Nanobody mutants against a DUF600 protein from Jiangellaceae

The target is a DUF600 domain-containing protein from Jiangellaceae, possibly represented here by just one domain. The site lies mostly on its beta strands and extends onto nearby loops.

Target sequence: MSIPDQATLDAVGWAMIDAAGDDWRRLTLDVTAAGAEIEAGLAIERTGGDVDTGTELGLDLLDAVEDLRTSMARPGLGAWYLATITVTADRRVQGSFDFENPPWGGIHDGTPESGDADPEDLLEDHRMFPRDDAHLPAWHPARANGSHTIESDERDRRRS

The binder is a nanobody (VHH) of 123 residues, with this starting sequence: QLQLQESGPGLVKPSETLSLTCTVSGGSVSNFGFYWGWIRQPPGKGLEWIGHINHIEITYYNPSLENRVTISVDTSKNQFSLKLSSVTAADTAVYYCARRKLLGYKPDDVNVRGQGTLVTVSS

Folding the sequences together gives this model.
């Protein structure tokens, strides 16, 4: 499991603080990513208890998140798909990172239960941050497309 | 197939604590990428968000309920729960447990919801 460089993680935290303004007691940034696609949402818990969402994220915050993700990638291990980054009132920045669960809640399949991940973004992610087979999740489209051949698709057609 | 099922008493006396449990099957409350939470619908009214919790126990509560609400998770039973203290008749509603995507904070951002359970606050 990759460990973030603290300075890079702190840069994300400072950008979160800049986006939040003066009145907050806890900040939470949820991130989902694959390839060049990064989506993030900032939740700002105000000192009065309200939680503000929908704050527009500036390029500085998104660039800091991209830098963090890139810095945590390792040859054969890839980069994380999901992160939750928190800033507490004492301005300490902590991160939680997931390399195994699918981004956007899963590959889109048209059902209400499915996520919104585009398989092409995951294939691009595997090109940018390659994973050894041992570290490629079972749900990953590269298991069906990248190292897998047309013969797997033909076998599936014949089953029914 | 992910399923969420509410359980708990359907009748609660005023001033007591409403307590509900959501049992998750076909998925794990510990999985990264989701928030687990509660919404309710009072008779004749729209949906109201109560709160949610994630895999590292970060919680968010509706400010109007914050001083009365606790949401917790029990990973060993694959369950999460709602406690709402000091209830009144205004807390009568259908209560739903729900899974939300990581980047959804509105009541309509729920992607899987339980069947709902009516809780009536009455003497």
């Amino acid at each position: 499991m990759s460990i973030p460089d603290q300075a890079t993680l702190d840069a994300v935290g400072w950008a979160m603080i800049d986006a939040a303004g003066d009145d907050w007691r806890r900040l939470t940034l949820d991130v989902t990513a694959a390839g060049a696609e990064i989506e993030a949402g900032l939740a700002i818990e105000r000192t009065g208890g309200d939680v503000d969402t929908g704050t527009e994220l500036g390029l500085d915050l998104l660039d800091a998140v991209e830098d963090l993700r890139t810095s945590m990638a390792r040859p054969g291990l890839g980069a994380w798909y999901l992160a939750t980054i928190t800033v507490t009132a004492d301005r300490r920045v902590q991160g939680s990172f997931d390399f195994e669960n699918p981004p956007w809640g899963g590959i889109h399949d048209g059902t209400p239960e499915s996520g919104d991940a585009d398989p092409e973004d995951l294939l691009e992610d595997h090109r940018m941050f390659p994973r050894d087979d041992a570290h490629l999740p079972a749900w990953h489209p590269a298991r069906a497309n990248g190292s897998h051949t047309i013969e797997s698709d033909e076998r599936d057609r014949r089953r029914s | 197939q992910l399923q969420l099922q509410e359980s708990g008493p359907g009748l609660v006396k005023p001033s007591e604590t409403l307590s509900l449990t959501c049992t998750v099957s076909g998925g794990s409350v510990s999985n990264f990428g989701f928030y687990w939470g509660w919404i309710r619908q009072p008779p004749g009214k729209g949906l109201e968000w109560i709160g949610h919790i994630n895999h590292i126990e970060i919680t968010y509560y509706n400010p109007s309920l914050e001083n009365r609400v606790t949401i917790s998770v029990d990973t060993s039973k694959n369950q999460f729960s709602l406690k709402l203290s000091s209830v009144t008749a205004a807390d009568t509603a259908v209560y739903y447990c729900a899974r939300r995507k990581l980047l959804g904070y509105k009541p309509d951002d729920v992607n899987v919801r339980g069947q709902g359970t009516l809780v009536t606050v009455s003497s």

Residues are numbered sequentially along each chain, not by an antibody scheme. On the target, the strand residues of the site include T28, D30, A43, V51, L82, T84, S96 and D98, and the loop residues include T53, N101, G105, E113 and D116. Every structure and binding effect described here is a computed prediction, not a measurement.

With Y35K in CDR1, the binder is predicted to hold the target far more firmly than the starting design does. Binder Y35 lies against target D30 and hydrogen-bonds to it, whereas K35 forms a salt bridge with the same residue. A positive charge probably suits this carboxylate better than a neutral hydroxyl does. Y35K is carried forward.

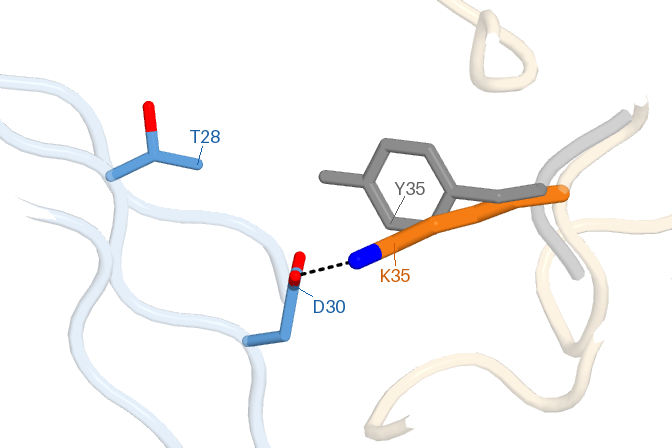
Y35K is shown beside target T28 and D30, with the old side chain in gray, the new one in orange and target residues in blue. Dashes in these pictures mark polar contacts in a single prediction; the description keeps to bonds found in a majority of the models.

For predicted binding, K106S in CDR3 is roughly neutral. Neither lysine nor serine keeps a lasting contact with the target, which may be why losing the charge matters so little here. The binder keeps K106.

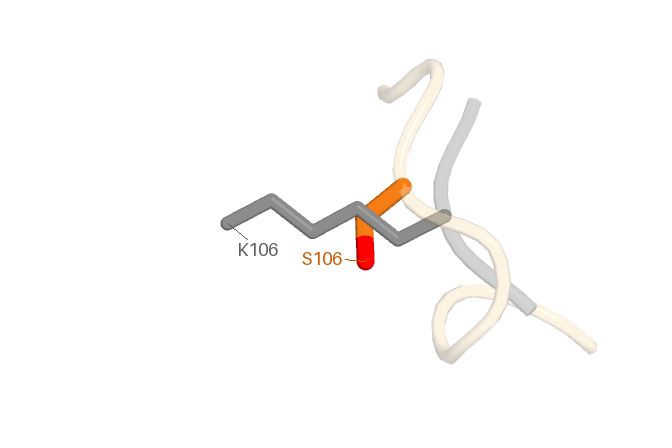
K106S is shown with no target residue near enough to draw.

The N31R mutant, in CDR1, should bind less tightly than the best design so far, by prediction. Binder N31 rests against target N101, while arginine lies against the neighboring P102 instead. The shorter side chain may fit this loop better, though the exchange of contacts does not clearly explain the loss. N31 stays.

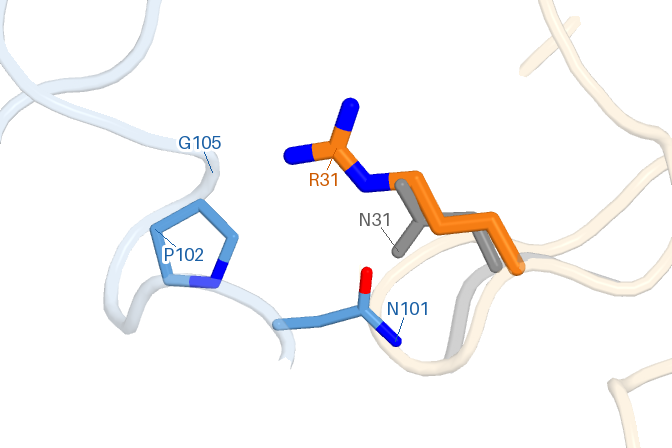
N31R is shown with target N101, P102 and G105.

After F32S in CDR1, the modelled interface is plausibly more stable. Binder F32 spreads across target L82, A83, T84, S96, F97 and D98. Serine gives up most of that surface but still touches D98 and now hydrogen-bonds to it, while binder I56 gains contact with target T84. A small hydroxyl seems a better neighbor for the aspartate than a bulky nonpolar ring. F32S is carried forward alongside Y35K.

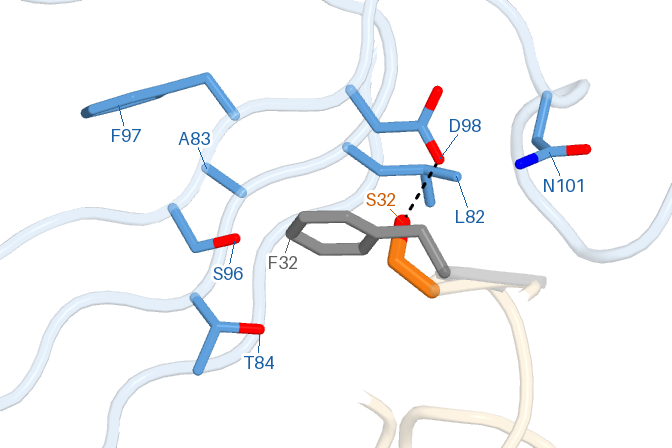
F32S is shown among target residues including L82, T84, S96 and D98.

If N31E in CDR1 and Y105L in CDR3 are tested together, the mutant is expected to come out far behind the best design so far. Binder E31 still touches target N101, but L105 loses the contact that tyrosine makes with target T53. In CDR2, I56 parts from target S96, Y60 parts from target V51, and T59 loses its backbone hydrogen bond to target R26. The lost ring or the added negative charge on an acidic target could be responsible, and the two cannot be separated. Neither mutation is kept.

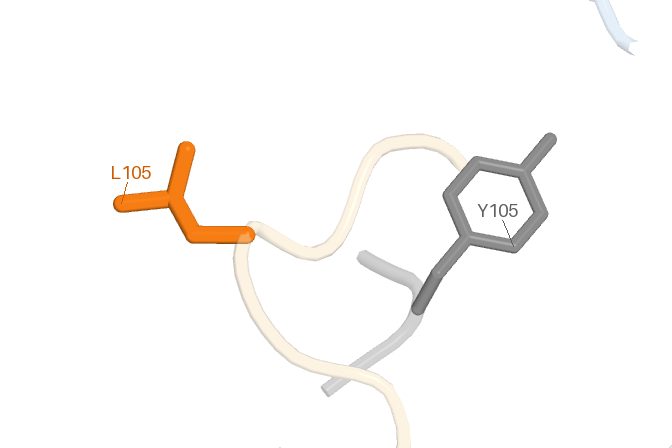
Y105L is shown with the previous binder overlaid on the new pose and no target residue near enough to draw.

The F34N mutant, in CDR1, is likely a looser binder than the best design so far, according to the prediction. Binder F34 sits against target G105, where the absence of a side chain lets a ring approach the backbone. Asparagine makes no lasting contact, presumably because it is too small to fill that space, and binder Y60 also loses its hydrogen bond to target T28. F34 stays.

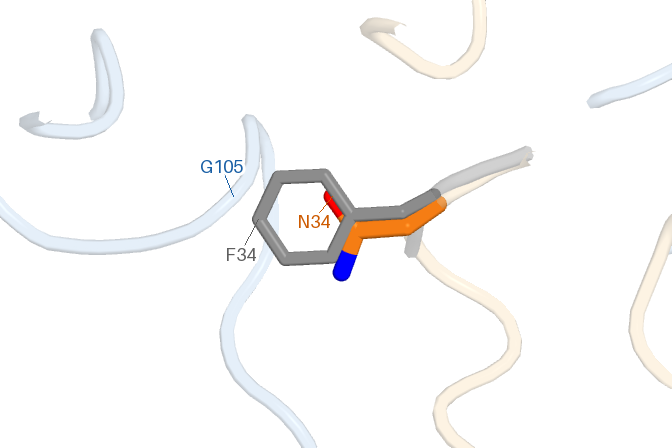
F34N is shown with target G105.

With G33I in CDR1, the binder is predicted to hold the target far less firmly. Binder G33 only grazes target L82. Isoleucine reaches target N101, P102 and G105, while binder N31 loses its contact with N101. The new contacts do not account for the drop, but a branched side chain may crowd the loop or disfavor a backbone shape that glycine allows. G33 stays.

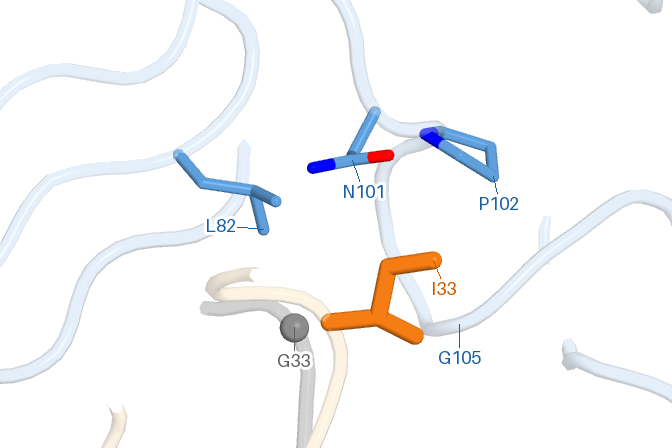
G33I is shown with target L82, N101, P102 and G105.

For predicted binding, the CDR3 pair R100F and K101R is beneficial. Binder position 100 has no lasting target contact with either side chain, and R101 keeps the salt bridge that K101 makes with target D116. The contacts therefore leave the gain unexplained. Arginine may pair better with the carboxylate, or phenylalanine may help shape the loop, but neither mutation can be credited alone. Both are carried forward.

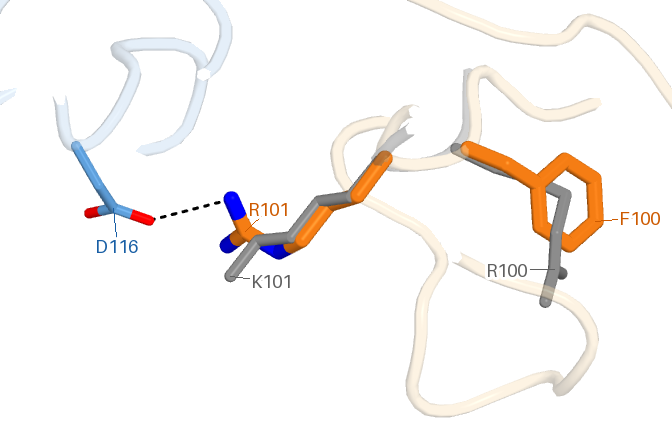
R100F and K101R are shown with target D116.

The N111E mutant, in CDR3, is expected to bind less tightly than the best design so far. Binder N111 brushes target P112, E113 and S114. Glutamate puts a negative charge close to target D116, so repulsion is a likely cause. Binder V112 also loses contact with target E113, although binder N31 gains a hydrogen bond to target N101. N111 stays.

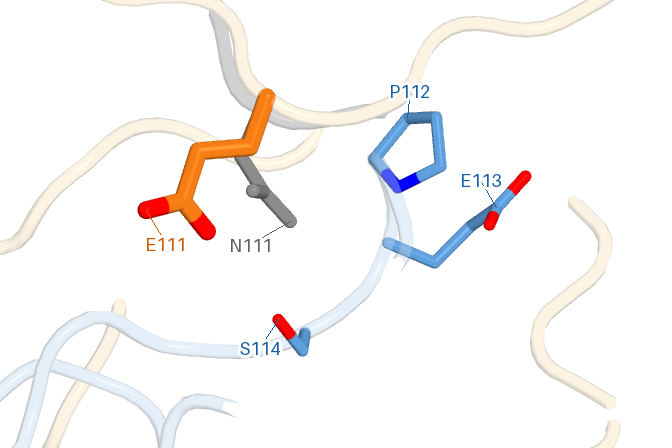
N111E is shown with target P112, E113 and S114.

After R99H in CDR3, the modelled interface is plausibly much less stable. Binder R99 hydrogen-bonds to the backbone of target E113, and histidine, probably too short to reach, makes no sustained contact. Binder V112 also comes away from E113, and binder I56 from target T84, suggesting that the arginine helps seat the wider interface. R99 stays.

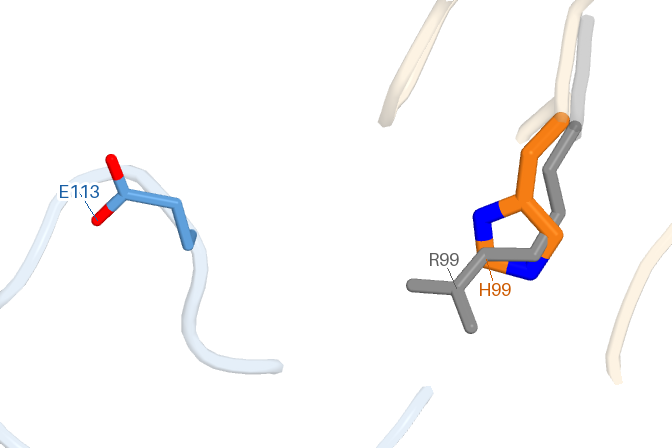
R99H is shown with target E113.

If the CDR3 mutations L102R and Y105S are tested together, they are predicted to come out far behind the best design so far. Binder L102 simply rests against target D30. Arginine adds a salt bridge there, contact with target L82, and hydrogen bonds to target T84 and the backbones of V31 and A83. Meanwhile, binder Y105 covers target A43 and T53, whereas serine only skims T53. Losing the ring may outweigh the new bonds, or burying arginine may itself be costly. Neither mutation is kept.

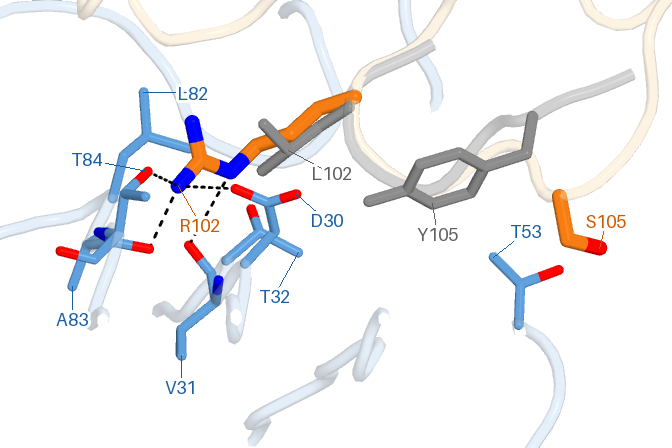
L102R and Y105S are shown with target residues including D30, T53, L82 and T84.

The mutant with Y60G in CDR2 and L102Y in CDR3 is computed to be a likely looser binder than the best design so far. Binder Y60 hydrogen-bonds to target T28 and lies across T28, A43 and V51, all of which glycine gives up. Binder Y102 still touches target D30, reaches T32 and L82, and hydrogen-bonds to the A83 backbone. The pose also shifts. Binder S32 leaves target D98 for N101 and the P102 backbone, binder H55 hydrogen-bonds to D98 instead, and binder N31 loses target N101. With so much rearranged, neither mutation can be blamed alone, and neither is kept.

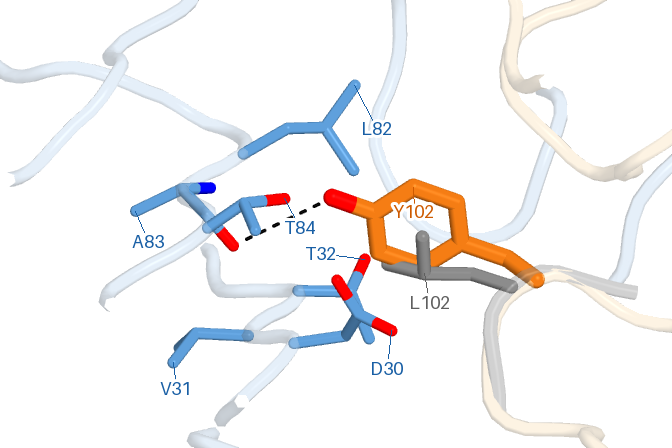
L102Y is shown with target residues including D30, T32, L82 and A83.

With K35E in CDR1 and Y60P in CDR2, the binder is predicted to hold the target far less firmly. Beforehand, binder K35 pairs with target D30, and binder Y60 engages target T28, A43 and V51. The mutant cannot be placed reliably on the target, so its contacts are unknown. Glutamate could repel D30, and proline removes the aromatic ring and could distort the binder's backbone. Neither mutation is kept.

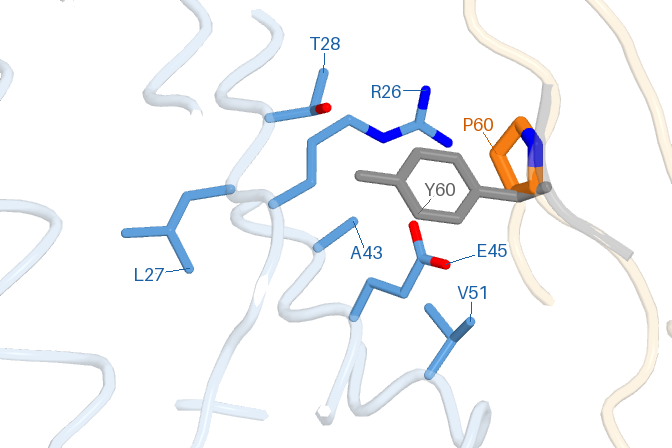
Y60P is shown with the mutant overlaid on the earlier design's pose, near target residues including T28, A43 and V51.

For predicted binding, I56L in CDR2 is about neutral. Both side chains lie against target T84 and S96, so this spot appears to accept either branching pattern of a similarly sized hydrophobic residue. I56 stays.

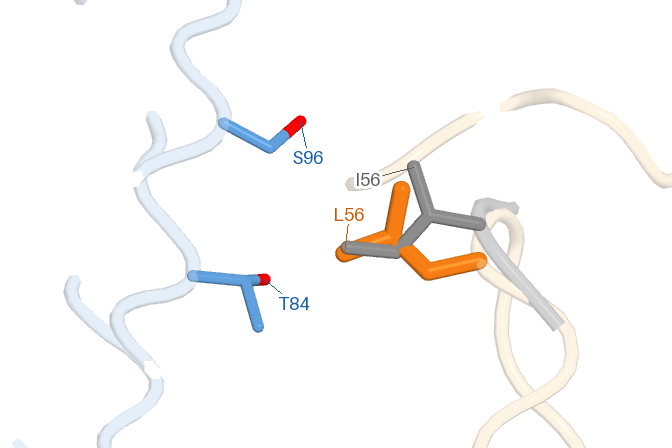
I56L is shown with target T84 and S96.

The T59R mutant, in CDR2, is expected to bind about as well as the best design so far. Binder position 59 keeps its backbone hydrogen bond to target R26, which probably depends little on the side chain. Binder E66 gains a salt bridge with target R25 but also approaches the like-charged target E45, and these effects may cancel. T59 stays.

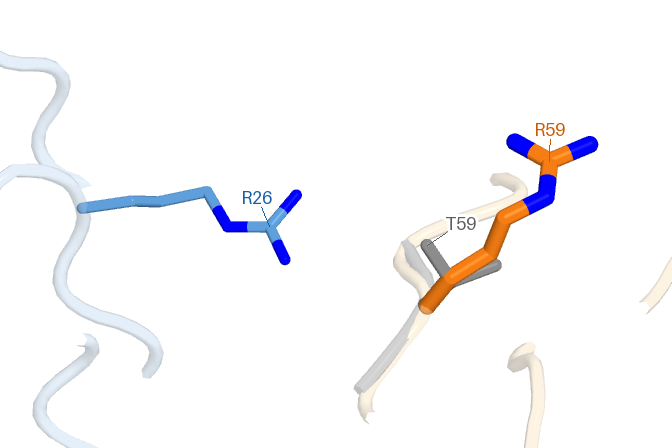
T59R is shown with target R26.

The best design overall carries F32S, Y35K, R100F and K101R. It ranks far above the start in predicted binding, and its interface is modelled with confidence.

Final sequence: QLQLQESGPGLVKPSETLSLTCTVSGGSVSNSGFKWGWIRQPPGKGLEWIGHINHIEITYYNPSLENRVTISVDTSKNQFSLKLSSVTAADTAVYYCARFRLLGYKPDDVNVRGQGTLVTVSS

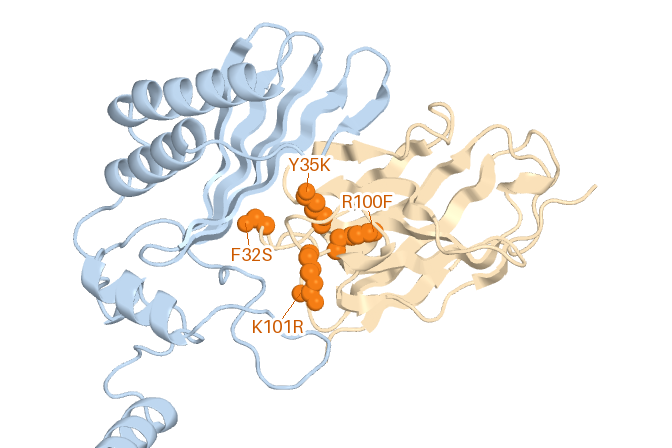
The whole final complex is shown with the target in pale blue, the binder in pale orange and the side chains that differ from the start as orange spheres.

Against this target, the predictions favor positive side chains placed directly opposite its acids: binder K35 against target D30, and R101 against target D116, the latter assessed only together with F100. They also favor a small hydrogen-bonding residue at binder position 32, facing target D98, and a long arginine at 99 that reaches the target E113 backbone.

Around these polar contacts, the favored binder keeps N31, glycine at 33 and an aromatic ring at 34. Its Y60 and Y105 also appear worth keeping, although that evidence comes only from double mutants, and its L102 and L103 sit against target D30. Binder positions 56, 59 and 106 tolerate the mutations tried. The predictions argue against negative charge near target D116 and probably D30, against bulk at binder positions 32 and 33, and against assuming that more contacts make a better design.